A lysine stood out at this site, set on a strand of the target with several binder side chains gathered against it. The target was a PfkB family carbohydrate kinase from Marinoscillum luteum, and its partner was a 64-residue minibinder. Every structure and every verdict on binding here came from computation, not from experiment.

Target sequence: MENTKVLAFGEVLWDFIEGYKHFGGAPVNFAAHMVQCGREASIVTAVGTDKLGDQAVEEMIKLGVGQDFVQRNSHLTGRVMVFLEEGQPTYRIRNDVAYDYIEQSGINTAKLNEYGAFYFGTLAQRHPVSKAAMDFIMARGSFNTIFYDVNLRRDAYTKEVIESSFGYCTIAKMNDEEVRVLSSLLYEAEMS

Starting binder: MTEPEKILAELPPRLRAGFELYQSSSGEFFLIRINPDGSIIVSKEELEEILRFLDSNSDDDIPF

Backbone model:
């Protein structure tokens, strides 16, 4: 199992909490963890040409996450605003940000086959551009492990995305709340 | 039936077919695809690394 390289796909973003920003995104956190475990890991993502995008690239480099699949585009770098309403955190995930526009044409297919493990979630598949890029990777890569982290956020998911993701994966992760959301969504869609 | 088994019984059969249930020490549910011979598709080493990630990372300071 040594030499298995890990490829993550999806959001890179900044969490804004009480006036401070924190680098985040489940796929990049996973990739960074795999590097700390002694593996080579990269991420397929997009950041903007804005300052937050520059800083995100700097953070990924510090974490040892490979840059071969990091794209830059004209959309703002992804972000989540965290607010306290009556002492409780409320999250706002900005729409139409850079990680929604990961382009399949920017993916070096010759390098995909260097990777044996793939990690993806639901959020970055919310927009058809990044969904198409993810589908392209699944069609062209040769992964032995395909880890779907269900990780449902607000209403950023559809029946189609979830079913497609389960069709790809060799392992899926969810909590009890996510199981119940999936049950409700997918049983209703089976009505015929 | 245990609480996890009750929760997973709520999933549509097509999502449960071909997978086995595992629950981590942190309470997360894993569905792991199985080969026709009943063996697990995910390698032992990869599963152990994922489990170490989950056990070592309860970073509650950052929401995403």
């Amino acid at each position: 199992m040594e030499n298995t390289k890990v490829l993550a796909f999806g959001e890179v973003l900044w969490d804004f909490i009480e006036g401070y920003k924190h680098f985040g995104g489940a796929p990049v956190n996973f990739a960074a963890h795999m590097v700390q475990c002694g593996r080579e890991a990269s991420i397929v993502t997009a950041v903007g040409t804005d300052k937050l995008g520059d800083q995100a690239v700097e953070e990924m480099i510090k974490l040892g996450v490979g840059q071969d699949f990091v794209q830059r585009n004209s959309h703002l770098t992804g972000r989540v605003m965290v607010f306290l309403e009556e002492g409780q955190p409320t999250y706002r995930i900005r729409n139409d940000v850079a990680y929604d526009y990961i382009e399949q044409s920017g993916i070096n297919t010759a390098k995909l086959n260097e990777y044996g493990a793939f990690y993806f979630g639901t959020l970055a598949q919310r927009h058809p551009v990044s969904k198409a890029a993810m589908d392209f990777i699944m069609a062209r890569g040769s992964f032995n492990t395909i880890f779907y982290d269900v990780n449902l956020r607000r209403d950023a998911y559809t029946k189609e995305v979830i079913e497609s993701s389960f069709g790809y994966c060799t392992i899926a992760k969810m909590n009890d709340e996510e199981v119940r959301v999936l049950s409700s969504l997918l049983y209703e869609a089976e009505m015929s | 039936m245990t609480e996890p088994e009750k929760i997973l019984a709520e999933l549509p059969p097509r999502l449960r077919a071909g997978f086995e249930l595992y629950q981590s020490s942190s309470g997360e549910f894993f569905l792991i695809r199985i080969n026709p011979d009943g063996s697990i598709i995910v390698s032992k080493e990869e599963l152990e690394e994922i489990l170490r990630f989950l056990d070592s990372n309860s970073d509650d300071d950052i929401p995403f």

That lysine was the target's K173. In the starting model, the binder's second strand ran alongside it, making backbone hydrogen bonds to the target's T170, A172 and M174. The binder's first helix and the loop after it lay against the target helix bearing V179 and L186. Its second helix covered the target's F30, H33 and F147, and its tail reached a pocket lined by L13, V80, Y91 and I93. Each candidate carried one binder substitution, made on the best design so far.

## Candidate 1: S56→N

S56→N gave predicted affinity on a par with the starting design. The serine, in the binder's second helix, only grazed the target's H33, and asparagine did the same. Binder E28 picked up contact with the target's N175, including a hydrogen bond to its backbone, to no evident benefit. The substitution was not kept.

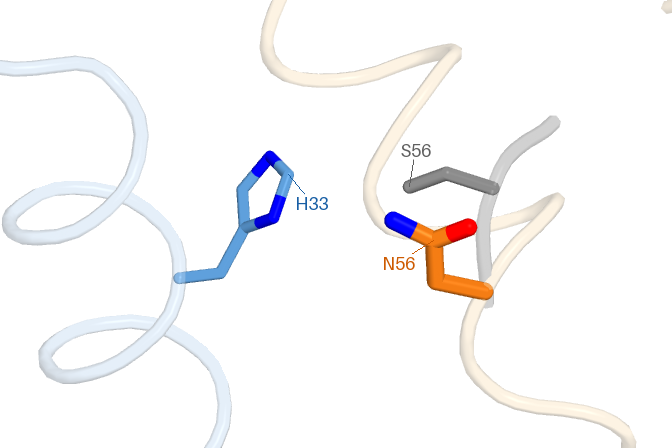
S56→N beside the target's H33, with the old side chain in gray, the new one in orange and target residues in blue. Only one of the repeated predictions is pictured each time, with dashes for its possible hydrogen bonds; the text goes by what most predictions agree on, which may be fewer bonds.

## Candidate 2: E45→I

Predicted affinity following E45→I turned out lower. The glutamate, also in the second helix, had just brushed the target's M1, and the isoleucine variant could not be placed reliably. A greasy, β-branched residue may have suited this peripheral helical position poorly. Glutamate stayed.

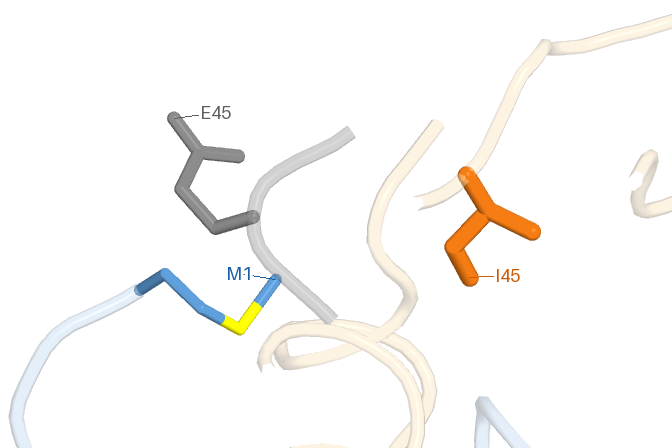
E45→I near the target's M1, with the variant laid onto the earlier design's pose.

## Candidate 3: S56→Q

The S56→Q variant, set against the best design so far, was predicted to be an equivalent binder. Even the longer amide only skimmed the target's H33. Elsewhere, binder L8, L11 and P12 gained contacts, while F53 and F64 each lost a backbone hydrogen bond. Position 56 seemed indifferent among these polar residues, and serine was retained.

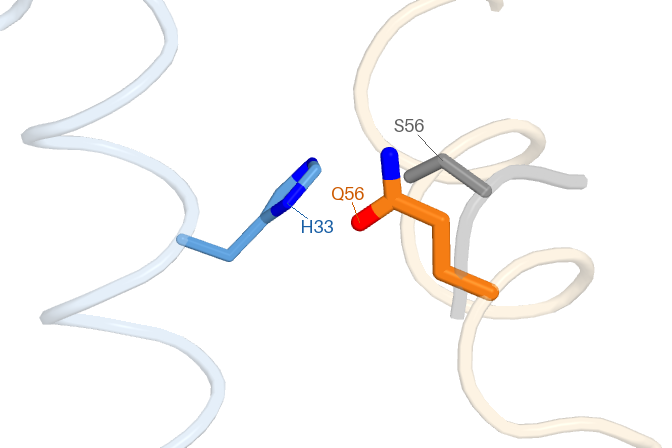
S56→Q next to the target's H33.

## Candidate 4: R33→N

After R33→N, the binder was expected to hold the target more loosely. From the second strand, the arginine had hydrogen-bonded to the backbone of the target's F166 and C169, while its own backbone paired with T170. No dependable pose emerged for the variant. Asparagine was probably unable to reproduce arginine's long reach to the target backbone, and it was dropped.

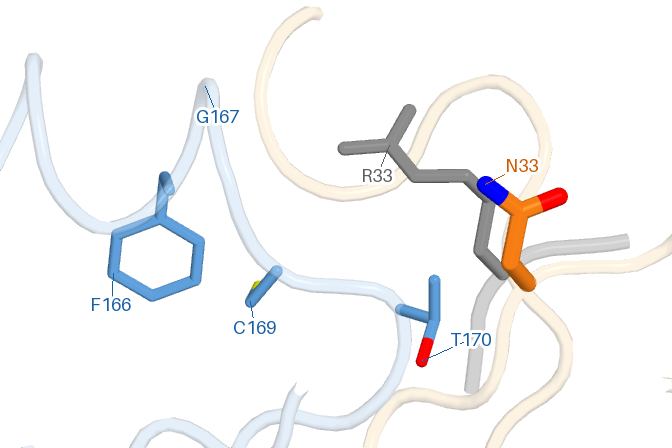
R33→N with the target's F166, G167, C169 and T170.

## Candidate 5: A9→S

With A9→S in the binder, predicted affinity held. Neither residue at this first-helix position made lasting contact with the target, so the added hydroxyl had little to act on. The binder's tail gained contacts with the target's I17 and V82, while binder F53 and F64 lost backbone hydrogen bonds. Alanine remained.

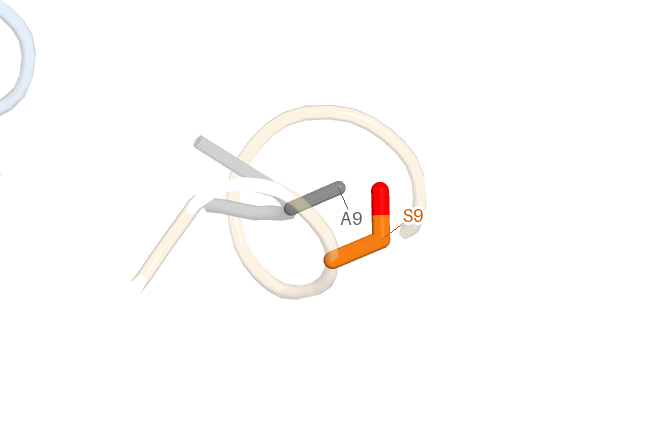
A9→S, with no target residue close enough to be drawn.

## Candidate 6: F19→I

F19→I brought a large loss of predicted affinity. The phenylalanine, on the binder's first strand, had rested against the target's C169, and the variant's placement was uncertain. That modest contact hardly explained so steep a fall. The ring may also have supported the binder's own fold in a way the smaller isoleucine could not. It was left in place.

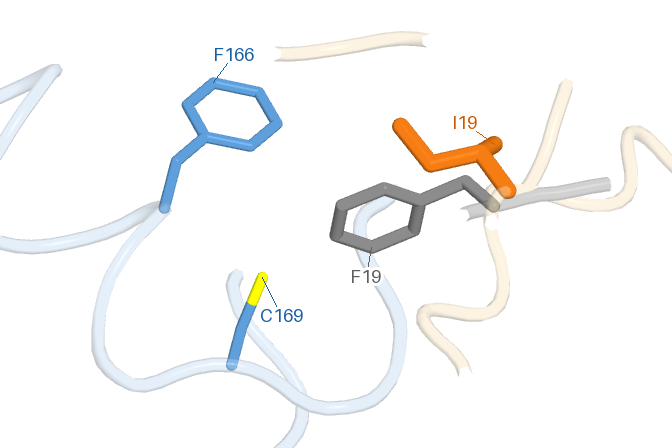
F19→I beside the target's F166 and C169.

## Candidate 7: L11→I

Modelled affinity following L11→I was essentially unchanged. In the loop after the first helix, leucine had leaned on the target's V179 and made a backbone hydrogen bond to Y187. Isoleucine met M174 and V179 only lightly. Binder F53 gained contact with the target's M34 but lost its bond to H33, and binder E46 lost its bond to T145. Either aliphatic residue apparently served, and leucine was kept.

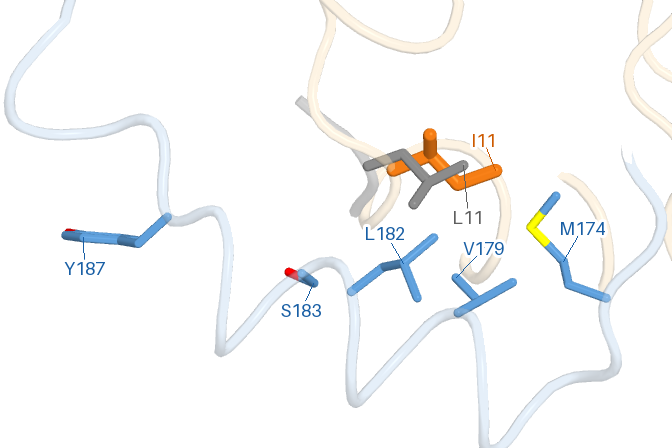
L11→I among the target's M174, V179, L182, S183 and Y187.

## Candidate 8: I7→K

The I7→K variant was predicted to be a weaker binder than the best design so far. Isoleucine, in the first helix, had nestled against the target's D176 and V179, whereas the lysine variant had no trustworthy pose. A nearby aspartate might seem to invite lysine, but nonpolar cover for V179 likely mattered more, and the target's R180 could have repelled the new charge. The substitution was discarded.

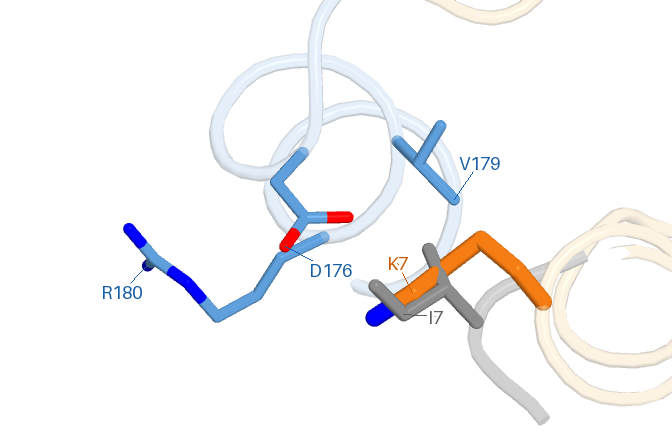
I7→K facing the target's D176, V179 and R180.

## Candidate 9: I62→L

After I62→L, the modelled binder held on about as tightly as before. This tail residue traded a glancing contact with the target's D15 for an equally faint one with F23. Neither isomer was well seated, which probably made the branching unimportant. Isoleucine stayed.

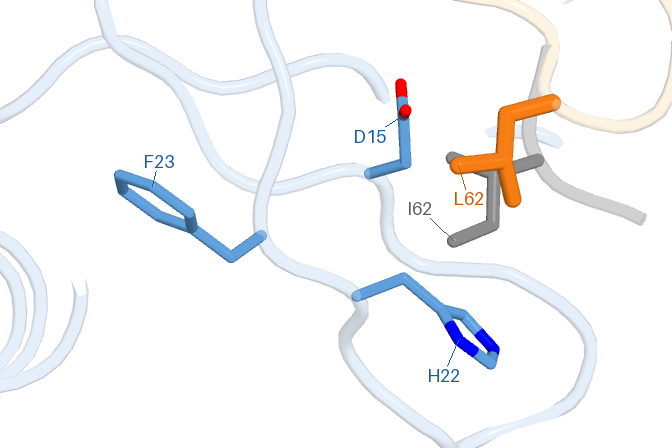
I62→L near the target's D15, H22 and F23.

## Candidate 10: R33→Y

When R33→Y went into the binder, predicted affinity fell. As with asparagine, the complex could not be modelled with confidence. Tyrosine offered bulk, but not the flexible chain and guanidinium group that had reached the backbone of the target's F166 and C169. Both results suggested that size or polarity alone could not replace arginine, which was retained.

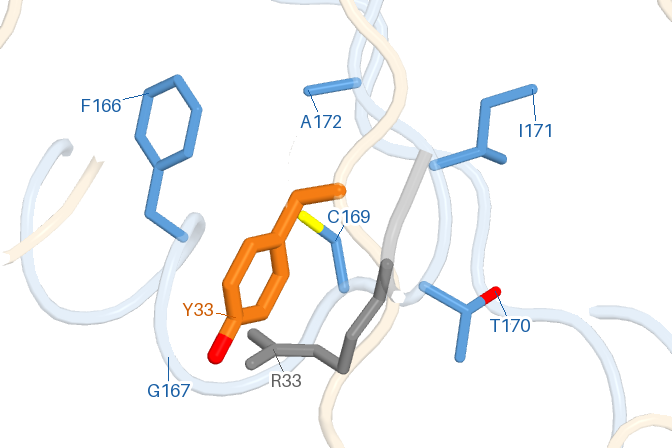
R33→Y laid onto the earlier design's pose, with the target's F166, C169, T170 and their neighbors.

## Candidate 11: E45→Q

E45→Q produced a gain in predicted affinity. Where glutamate had brushed the target's M1, glutamine lightly met E2 and R39, and binder F64 lost its backbone pairing with the target's G25. These contacts did not account for the gain. Taken with the isoleucine result, it suggested a preference for a polar but neutral residue, perhaps because that avoided a negative charge near E2. This became the best design so far.

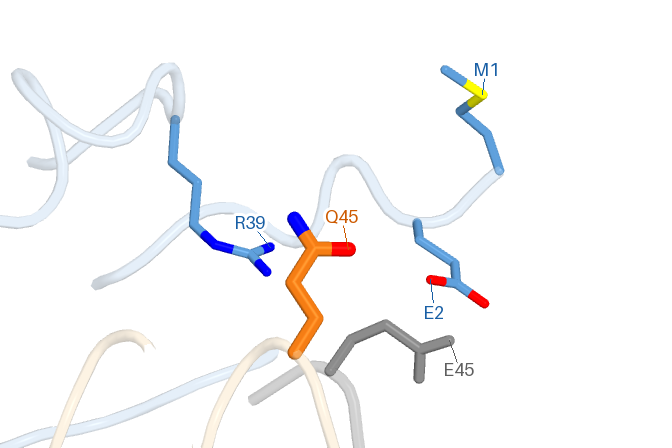
E45→Q with the target's M1, E2 and R39.

## Candidate 12: I50→L

Computed affinity following I50→L came out lower than that of the E45→Q design. Both isomers, projecting from the second helix, sat against the target's F30 and F147. Binder F64 regained its bond to G25, but binder E49 lost contact with the target's M34, and F53 with N29. Leucine may have nudged the helix out of position in these surroundings. It was not carried forward.

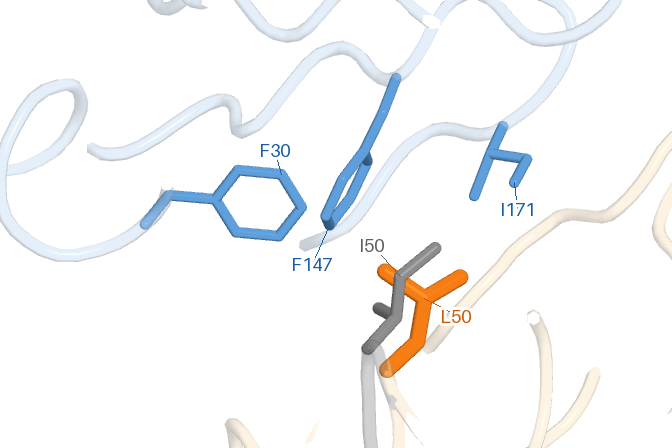
I50→L against the target's F30, F147 and I171.

## Candidate 13: F64→L

The F64→L variant, set against the best design so far, was a weaker binder by prediction. The terminal phenylalanine had lodged among the target's L13, D15, V80, Y91, I93 and R153, with a backbone hydrogen bond to D15. Leucine kept no persistent contact at all. A flexible tail presumably needed the broad aromatic ring to anchor it in this pocket, so phenylalanine was kept.

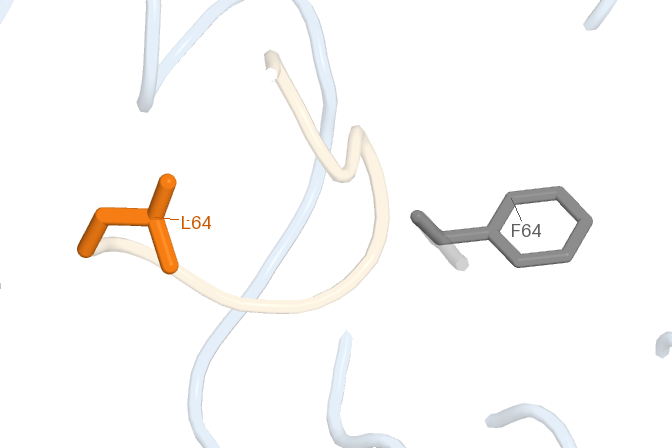
F64→L, with the old binder laid onto the new pose and no target residue near enough to be drawn.

## Candidate 14: F30→L

After F30→L, the binder was predicted to grip the target more tightly. In the best design so far, this second-strand phenylalanine had lain against the target's K173 alone. Leucine reached both K173 and F147, although binder E46 lost its hydrogen bond to T145. The smaller side chain plausibly fitted better between the target's aromatic ring and the aliphatic stem of its lysine. It was carried forward alongside E45→Q.

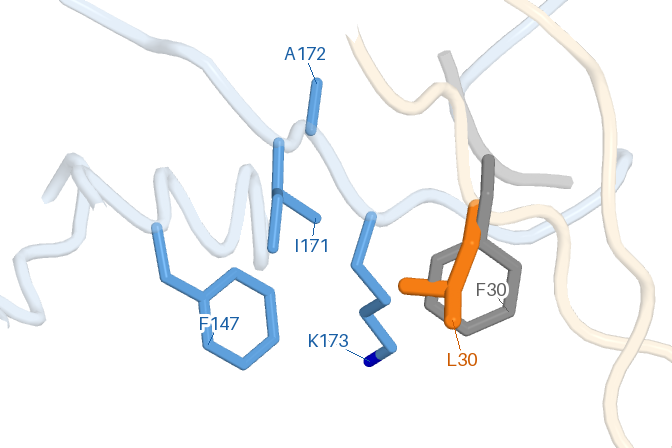
The binder's F30→L with the target's F147, I171, A172 and K173.

## Candidate 15: I50→L

With I50→L put into the binder carrying E45→Q/F30→L, predicted affinity rose. Position 50 again met the target's F30 and F147 with either residue. Binder F19 gained contact with T170, while binder E28, V42 and E49 lost theirs with K173, I171 and M34, respectively.

The contacts alone did not explain the reversal from candidate 12, but the two backgrounds differed only at binder position 30. Since positions 30 and 50 both bordered the target's F147, removing the ring from one may have made room for leucine at the other. This time the substitution was kept.

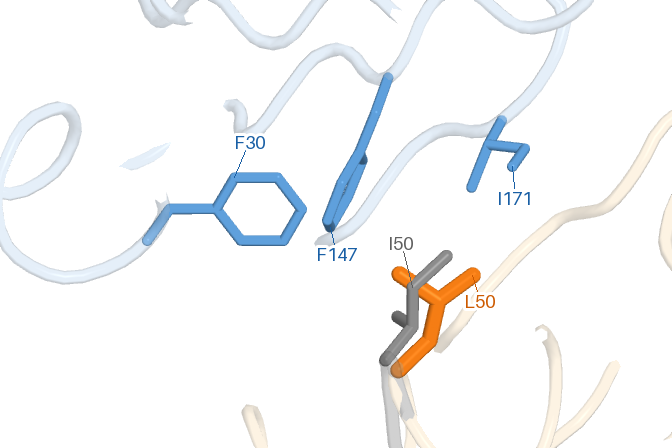
I50→L beside the target's F30, F147 and I171.

## Candidate 16: L54→Y

L54→Y led to a loss of predicted affinity. Leucine, in the second helix, had rested on the target's K173. Tyrosine kept that contact, added F147 and D149, and hydrogen-bonded to D149. Binder E28 and F53 also gained contacts, but L30 lost touch with the target's I171. The ring may have crowded the neighboring leucines, or buried the aspartate at a cost its hydrogen bond did not repay. Leucine stayed.

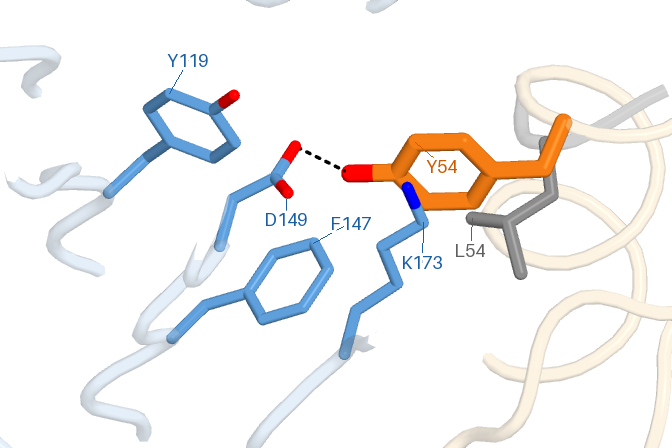
L54→Y among the target's Y119, F147, D149 and K173.

## Candidate 17: I41→M

Predicted affinity following I41→M turned out far lower. From the loop before the second helix, isoleucine had bridged the target's T145 and T170, while methionine reached only T170. Binder V42 regained contact with the target's I171, but F19 lost T170 and L30 lost I171. The compact, branched isoleucine seemed to brace this region in a way flexible methionine could not, and the substitution was set aside.

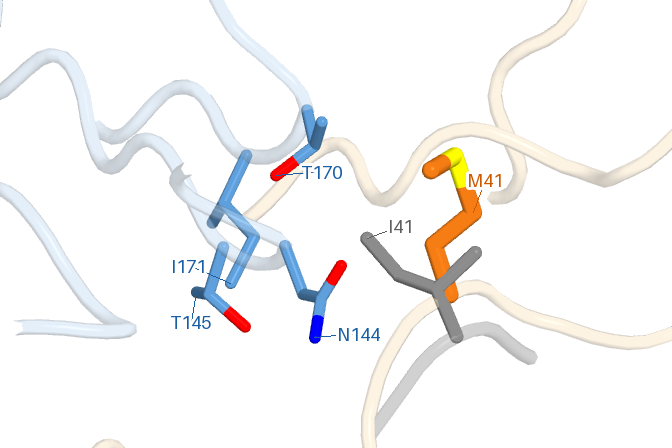
I41→M with the target's N144, T145, T170 and I171.

## What the target favored

The best design overall was candidate 15, carrying F30→L/E45→Q/I50→L. Its interface was modelled with confidence, and it was predicted to bind far better than the starting design.

Final binder: MTEPEKILAELPPRLRAGFELYQSSSGEFLLIRINPDGSIIVSKQELEELLRFLDSNSDDDIPF

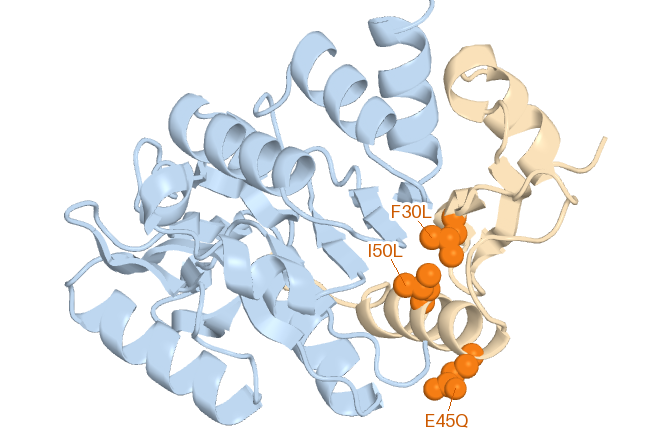
The whole final complex, with the target in pale blue, the binder in pale orange and the side chains that differ from the start as orange spheres.

The predictions favored a binder strand paired, backbone to backbone, with the target's T170, A172 and M174. Beside it, the target's F30, F147, I171 and K173 were best served by leucines at binder positions 30, 50 and 54, with position 50 preferring leucine only once position 30 had it. Aromatic rings at 30 and 54 fared worse.

Rings were favored elsewhere, at binder F19 near the target's C169 and T170, and at F64 in the tail pocket. Binder I41 suited the target's T145 and T170, and I7 suited V179. Arginine outperformed both replacements at position 33, although the final model no longer showed its side-chain hydrogen bonds. At the rim, position 45 did best with neutral, polar glutamine. Binder R14, E28 and E49 formed final salt bridges to the target's E163, K173 and R39, respectively, but their importance went untested.

Positions 9, 11, 56 and 62 tolerated the conservative substitutions tried. The predictions argued against shrinking the rings at 19 and 64, putting lysine at 7, loosening position 41 with methionine, or making position 45 hydrophobic. They also gave little reason to chase extra contacts at the expense of the close fit around the target's F147 and K173.